# Designing a minibinder for a DUF3158 domain-containing protein from Pasteurellaceae

Target, DUF3158 domain-containing protein: MKIHTLIPEAMYRDFAAKHNINGLMRNFFGELSSAEEIKLLLAQIRTARDGMTANYPTLVRNITDTLVGTLPLLLYRDASGSSAGAAYLRWRNLRNNKSGQSAWENIVGDTHYSYEVRKSMVQIEKERLVLNMQVAILTSIMRQLSDCAEKIEKIDVLFQGGE

Starting minibinder, the first working design: MKEVTKEEILRELSKRLHEGHDELIEEIARGLTLEEAVERQVKEYLEKVKKEGKRMSPEQLEFFKRRAGLVYKQALLTKEERER

Predicted structure:
Amino acid sequence: MKIHTLIPEAMYRDFAAKHNINGLMRNFFGELSSAEEIKLLLAQIRTARDGMTANYPTLVRNITDTLVGTLPLLLYRDASGSSAGAAYLRWRNLRNNKSGQSAWENIVGDTHYSYEVRKSMVQIEKERLVLNMQVAILTSIMRQLSDCAEKIEKIDVLFQGGE
Amino acid sequence: MKEVTKEEILRELSKRLHEGHDELIEEIARGLTLEEAVERQVKEYLEKVKKEGKRMSPEQLEFFKRRAGLVYKQALLTKEERER
């Protein structure tokens, strides 16, 4: 296999089934009538987000163990600067220690390296961008659910305290 | 006495890939085998690690050997591409 991918076969299918993603989205866009219901959904979304990021060590190891892993690029888990406990996959350039998109661009554009390996890097980068977007969306849903539940709790407390 | 890290190993081998790629392609064309190339890389790295006052565990050595083999395979792949 000369073309390497980041995302294992069936990873997204297994994720969606394990965490009932379709049901969670239906509940999110449903009648949420209490802070307790919102907190339950928040816990389920958090579990799904954590289940997604639990794949990261396997994804990083898979890249390291291929011809792609001979390139001076390190794929790593980055949680720095993230709110709500999110973590993302990021590149570091081992030749200059820079991180992010420019680290990747400098290496994949270098025709010194094999074309087939660089072609695999393009596919992997597309998959990384989509995965990071998905984690960011789940994290944003968590933040919004948390904020809404807190506001509803304050309303309930205010009403009860006025008795 | 510190042990080398996986990142240090990856950094070293990616440096050797970058700096020695064309020479390795020529050596493969002259008959250098995967085993011979890996043995040379191990010998050179163990000497460097010793000079730096560090050590390698058996697990780190196996990790290094696997990565050195991939460096050879990339050189072979690049050689084949250039011959097209």

Every structure here is a computed model, and every result is a predicted change in binding; nothing was measured.

1. Problem: Is the E7F mutant, altered in the binder's first helix, a poorer binder of the target than the working design?

Solution: Yes, it is predicted to be a much poorer binder. In the working design, the binder's Glu7 forms a salt bridge with the target's Arg92 and packs against Leu74, both on strands. Phe7 packs against the target's Leu94 instead. An uncharged ring cannot replace the salt bridge, which probably accounts for part of the loss. Contacts from the binder's His18, Gln74 and Glu81 also disappear. Glu7 stays.

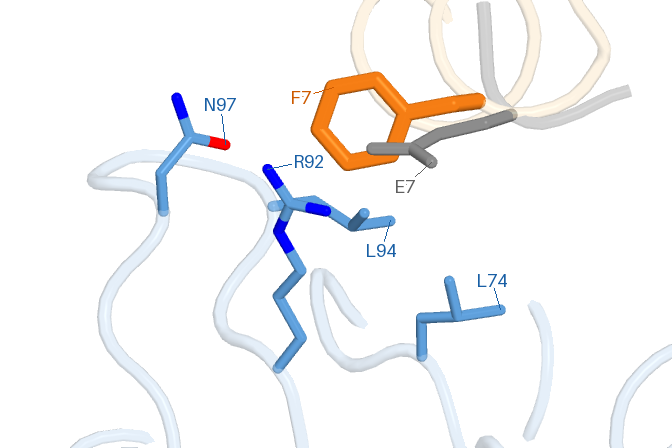
Close-up of E7F, with the old side chain in gray, the new one in orange and the target's Leu74, Arg92, Leu94 and Asn97 in blue. Dashes in these pictures mark polar contacts in a single prediction; the text goes by what most predictions agree on, which may be fewer bonds.

2. Problem: I'd be very thankful if you could tell me whether the H18L/R67V mutant, with one replacement in helix 1 and one in helix 3, loses or gains affinity relative to the working design.

Solution: It loses affinity, and by a large margin, according to the prediction. His18 hydrogen-bonds to the target's Arg95 and Tyr113 and packs on Arg95, while its backbone bonds to His112. The binder's Arg67 hydrogen-bonds to the backbone of Thr64 and Gly69. Both new side chains are greasy and cannot make such side-chain bonds, a likely handicap. The mutant's modelled placement is not reliable, so its own contacts can't be read, nor the blame divided. Both replacements are dropped.

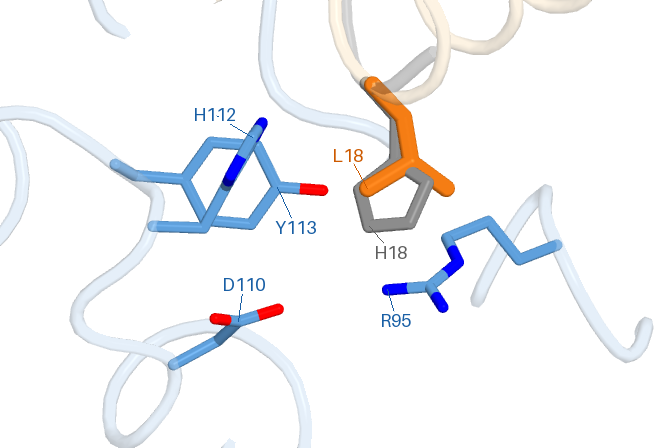
H18L laid onto the earlier design's pose, near the target's Arg95, Asp110, His112 and Tyr113.

3. Problem: Good or bad for binding: H18E/R67S, at the same two binder positions?

Solution: Bad, with a large predicted loss. This time both newcomers are polar, yet the model again finds no placement it can trust. Glu18 could in principle attract the target's Arg95, but the target's Asp110 is also nearby and would repel it. Ser67 is much shorter than Arg67 and may not reach the backbone of Thr64 and Gly69. These are inferences, and the pair was tested only together. His18 and Arg67 remain.

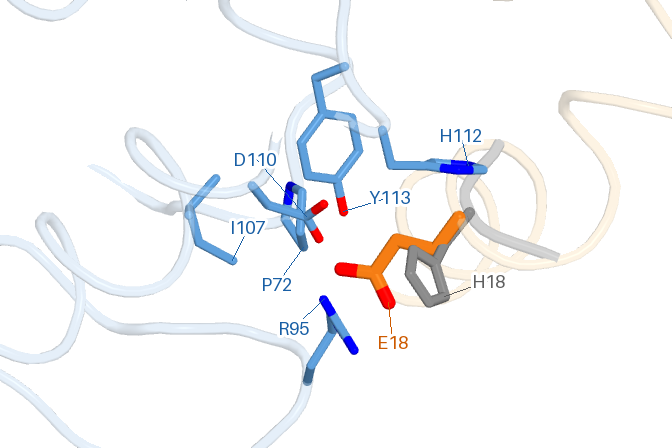
H18E laid onto the earlier design's pose, near the target's Pro72, Arg95, Ile107, Asp110, His112 and Tyr113.

4. Problem: Is the L10T/V71L mutant, with one replacement in each of the same two helices, a poorer binder of the target than the working design?

Solution: Yes, much poorer, by prediction. The binder's Leu10 only grazes the target's Thr64, Gly69, Leu74 and Leu94, while Val71 packs on Thr70. Thr10 is smaller and more polar, and Leu71 is bulkier than valine; either change could disturb a close fit. With no dependable pose for the mutant, the contacts can't say which matters more. Leu10 and Val71 are kept.

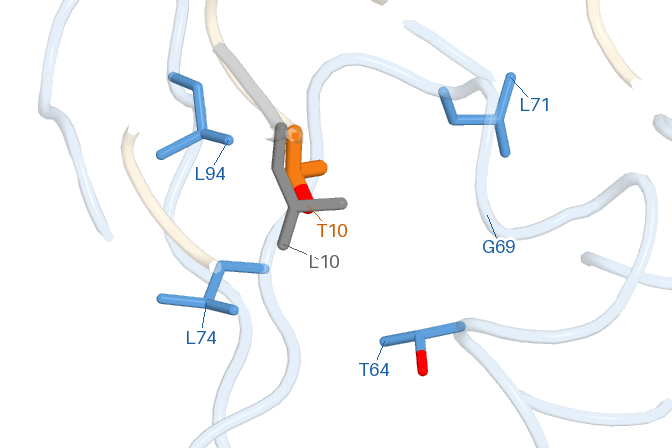
Close-up of L10T, with the target's Thr64, Gly69, Leu71, Leu74 and Leu94.

5. Problem: I'd be very thankful if you could tell me whether the R11K/H21L mutant, changed twice in helix 1, loses or gains affinity relative to the working design.

Solution: It loses affinity, and the predicted drop is large. Arg11 hydrogen-bonds to the target's Asn97 and to the backbone of Leu94, but sits close to Arg92, which has the same charge. Lys11 would keep that positive charge, so it offers no obvious relief. His21 packs on the target's His112, and leucine would give up its aromatic ring. The mutant's pose is uncertain and the two effects can't be separated. The working design is unchanged.

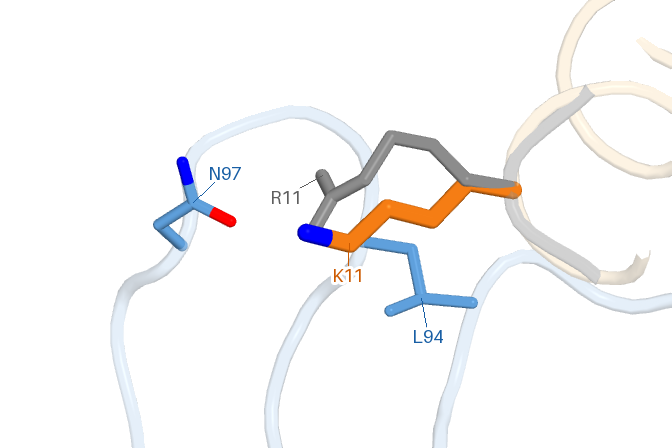
R11K laid onto the earlier design's pose, near the target's Leu94 and Asn97.

6. Problem: Good or bad for binding: L70V/Q74E, one helical turn apart in helix 3?

Solution: Bad, and the predicted loss is large. Leu70 packs on the target's Thr66 and Leu67. Gln74 hydrogen-bonds to Thr70 and packs on Ser114 and Val117. Val70 is smaller and may fill the space less well, while Glu74 brings a negative charge to a neighborhood that was served by a neutral side chain. The modelled pose is not trustworthy, so neither suspicion can be confirmed. Neither replacement is carried forward.

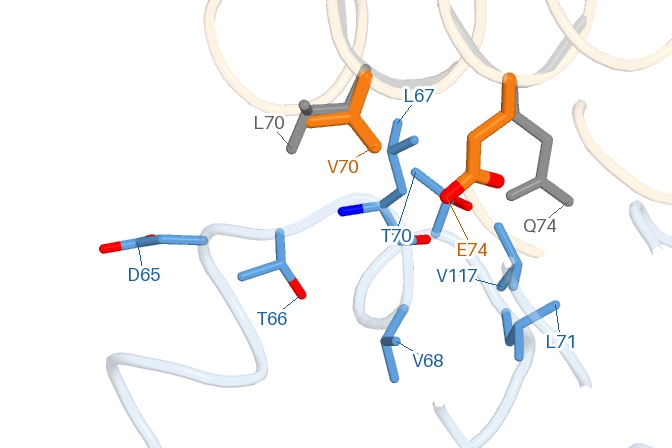
L70V and Q74E laid onto the earlier design's pose, near the target's Asp65, Thr66, Leu67, Val68, Thr70, Leu71 and Val117.

7. Problem: Is the L70Q/K73W mutant, again in helix 3, a poorer binder of the target than the working design?

Solution: Yes, a far poorer one, the model predicts. Gln70 would put a polar side chain where leucine packs on the target's Thr66 and Leu67, a plausible mismatch. Lys73 makes only fleeting contact with Leu67, and tryptophan there is far larger. No reliable pose emerges, so the share owed to each replacement is unknown. Leu70 and Lys73 stay.

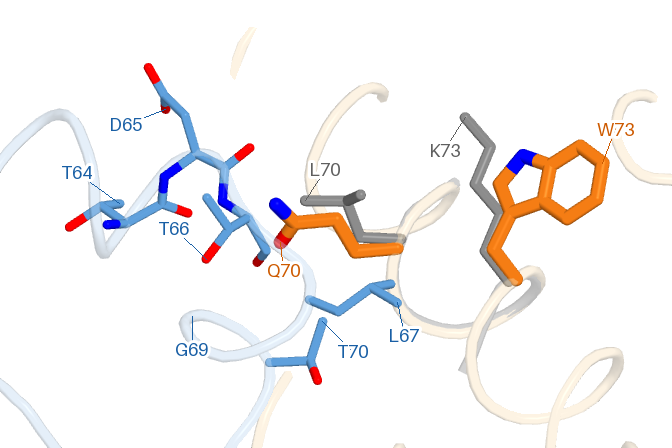
L70Q and K73W laid onto the earlier design's pose, near the target's Thr64, Asp65, Thr66, Leu67, Gly69 and Thr70.

8. Problem: I'd be very thankful if you could tell me whether the L70F mutant loses or gains affinity relative to the working design.

Solution: It loses affinity, with a large predicted drop. This replacement stands alone, so the loss belongs to position 70. Phenylalanine is as greasy as leucine but bulkier and flat, so the likeliest complaint is size or shape against the target's Thr66 and Leu67. The mutant's pose is too uncertain to show it directly. Leucine remains.

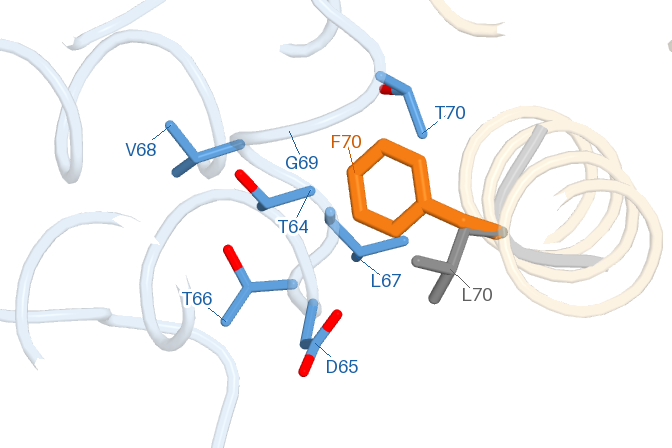
L70F laid onto the earlier design's pose, near the target's Thr64, Asp65, Thr66, Leu67, Val68, Gly69 and Thr70.

9. Problem: Good or bad for binding: K15E/R67Q, in helix 1 and helix 3?

Solution: Good; the mutant is predicted to bind better. Curiously, its contacts are fewer. Gln67 keeps the hydrogen bond to the backbone of the target's Thr64 but gives up Arg67's contacts with Gly69. Position 15 has no steady contact before or after. His18's bond to Tyr113 and Gln74's packing on Ser114 also go. The contacts don't explain the gain, and the pair can't be split. Both replacements join the working design.

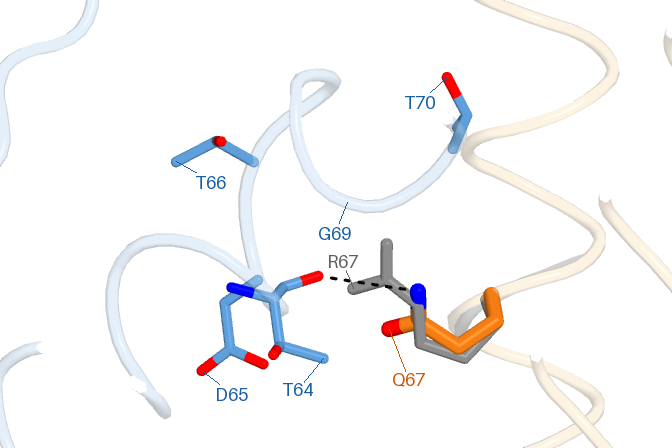
Close-up of R67Q, with the target's Thr64, Asp65, Thr66, Gly69 and Thr70.

10. Problem: Is the M56L/Q74H mutant, with one replacement in a loop and one in helix 3, a poorer binder of the target than the working design?

Solution: No, it is predicted to be a better binder. Residue 56 has no steady target contact either way. Gln74 was packing on the target's Thr70 and Val117 and hydrogen-bonding to Ser114. His74 hydrogen-bonds to Thr70 and to the backbone of Ser114, and packs on Tyr113, Ser114 and Val117. An aromatic ring that also hydrogen-bonds seems to suit this mixed surface, though M56L could contribute indirectly. Both are carried forward.

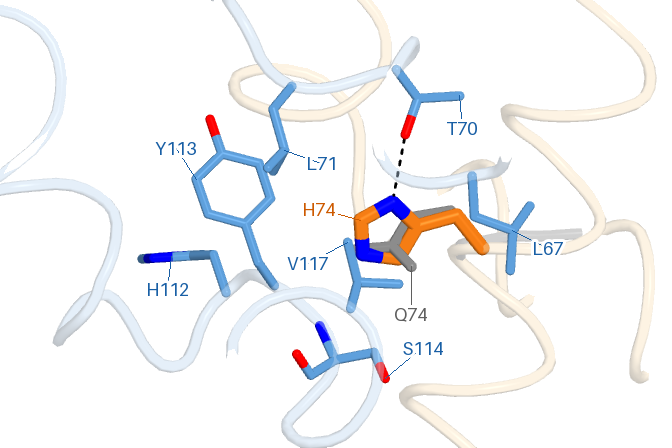
Close-up of Q74H, with the target's Leu67, Thr70, Leu71, His112, Tyr113, Ser114 and Val117.

11. Problem: I'd be very thankful if you could tell me whether the E7Q/S14F mutant, changed twice in helix 1, loses or gains affinity relative to the working design.

Solution: It loses affinity, by a clear but not drastic predicted margin. Phe14 packs on the target's Leu71, Pro72 and Arg95, where Ser14 touched only Pro72. Gln7 packs on Leu74 but, being neutral, has no salt bridge with Arg92. That lost charge pairing may outweigh the added packing, although the replacements were not tested apart. Glu7 and Ser14 stay.

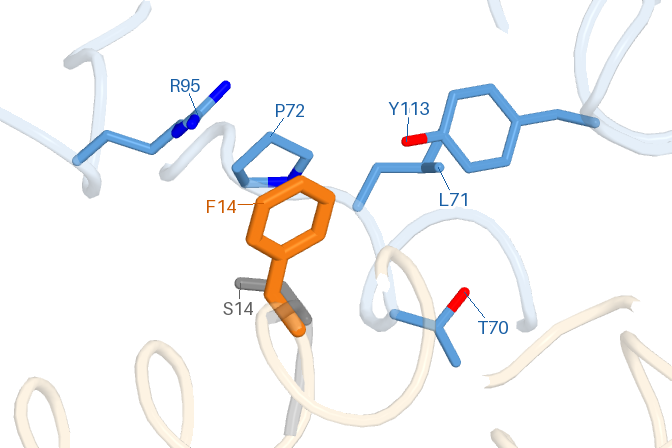
Close-up of S14F, with the target's Thr70, Leu71, Pro72, Arg95 and Tyr113.

12. Problem: Good or bad for binding: H74M?

Solution: Bad, with a large predicted loss, and this single replacement is responsible. His74 combines packing on the target's Tyr113, Ser114 and Val117 with hydrogen bonds to Thr70 and the backbone of Ser114. Methionine can pack but is a poor hydrogen-bonding partner, which probably hurts here. Its modelled pose is unreliable, so the new contacts remain unknown. Histidine is kept.

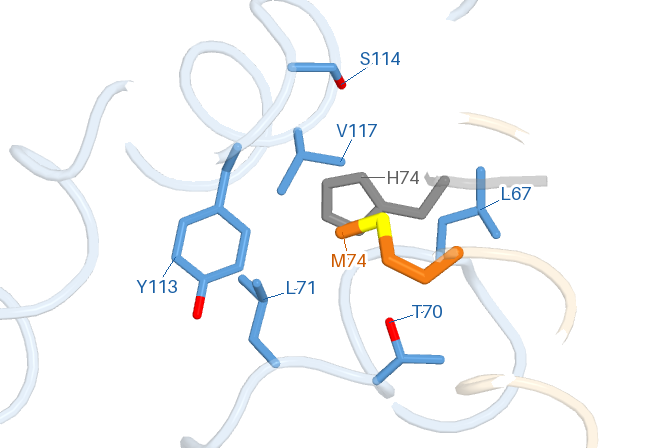
Close-up of H74M, with the target's Leu67, Thr70, Leu71, Tyr113, Ser114 and Val117.

13. Problem: Is the Q67N/E81T mutant, changed twice in helix 3, a poorer binder of the target than the working design?

Solution: Yes, much poorer, as predicted by the model. Gln67 hydrogen-bonds to the backbone of the target's Thr64; asparagine has the same chemistry on a shorter arm. Glu81 hydrogen-bonds to Ser114 and to the backbone of Tyr115 and Glu116, and threonine is shorter too. Lost reach is a reasonable guess for both, but without a firm pose it stays a guess. Neither is adopted.

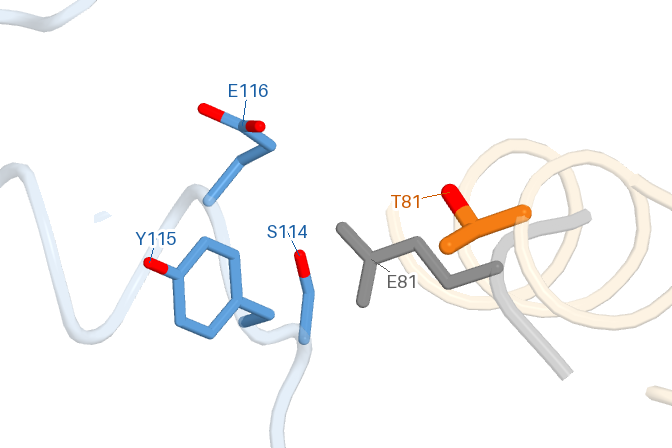
E81T laid onto the earlier design's pose, near the target's Ser114, Tyr115 and Glu116.

14. Problem: I'd be very thankful if you could tell me whether the E81I mutant loses or gains affinity relative to the working design.

Solution: It loses affinity, to a plain but not extreme degree, in the prediction. Ile81 packs on the target's Glu116 and makes none of Glu81's hydrogen bonds. Removing a negative charge from beside Glu116 might have helped, but the lost bonds seem to cost more. New contacts from the binder's Glu15 and His18, to Arg95 and Tyr113, don't rescue it. Glu81 stays.

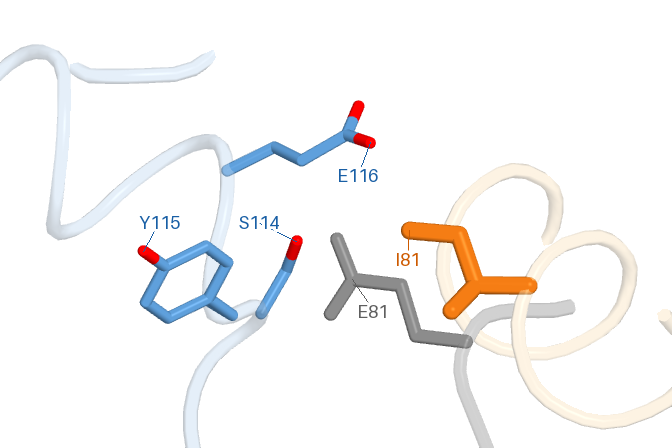
Close-up of E81I, with the target's Ser114, Tyr115 and Glu116.

15. Problem: Good or bad for binding: R11Q, in helix 1?

Solution: Good; predicted binding improves. Gln11 keeps the hydrogen bond to the backbone of the target's Leu94 while removing the positive charge that sat near Arg92. Less repulsion is the likely benefit. Alongside it, the binder's Glu15 forms a salt bridge with Arg95, His18 bonds to Tyr113 and Leu10 packs on Thr64, while Glu7 no longer packs on Leu94. R11Q joins the working design.

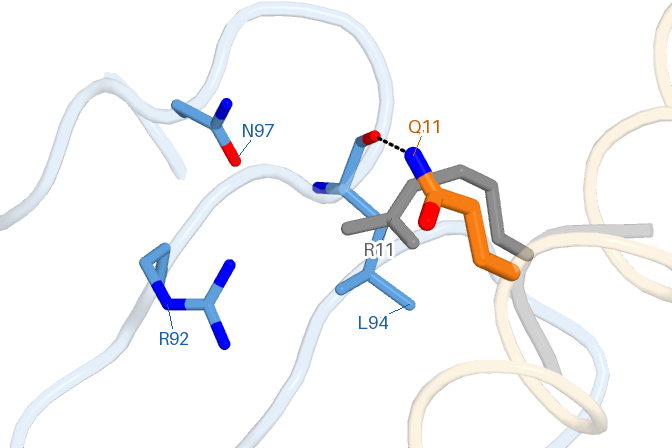
Close-up of R11Q, with the target's Arg92, Leu94 and Asn97.

The last working design is the overall best, carrying R11Q/K15E/M56L/R67Q/Q74H, and is predicted to bind far better than the start.

Final design: MKEVTKEEILQELSERLHEGHDELIEEIARGLTLEEAVERQVKEYLEKVKKEGKRLSPEQLEFFKRQAGLVYKHALLTKEERER

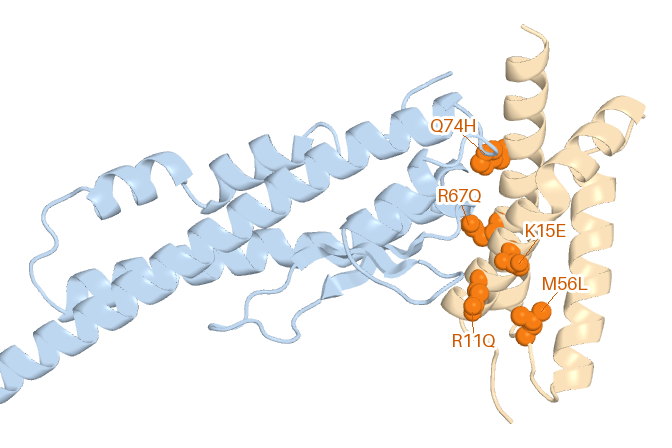
The whole final complex, with the target in pale blue, the binder in pale orange and the side chains that differ from the start as orange spheres.

What does this target want from a binder? The predictions favor two helices with different jobs. Helix 1 faces the target's Arg92 and Arg95, so it should bring negative charge: Glu7 pairs with Arg92, and Glu15 and Glu19 with Arg95. At position 11, a neutral glutamine that reaches the backbone of Leu94 is favored over arginine. His18 and His21, next to Arg95, His112 and Tyr113, are best left alone, though their replacements were tried only in pairs.

Helix 3 needs a closer fit. Position 70 favors leucine against Thr66 and Leu67: phenylalanine fails alone, and valine and glutamine fail in pairs. Position 74 favors a side chain that both packs and hydrogen-bonds, with histidine the best seen. Position 67 seems to suit glutamine, long enough to reach the backbone of Thr64, but every test there came with a second replacement. Position 81 favors glutamate for its hydrogen bonds around Ser114 to Glu116, despite the like charge nearby.

What to avoid, on these predictions, is positive charge beside Arg92, greasy side chains in place of hydrogen-bonding ones, and the assumption that more packing means better binding.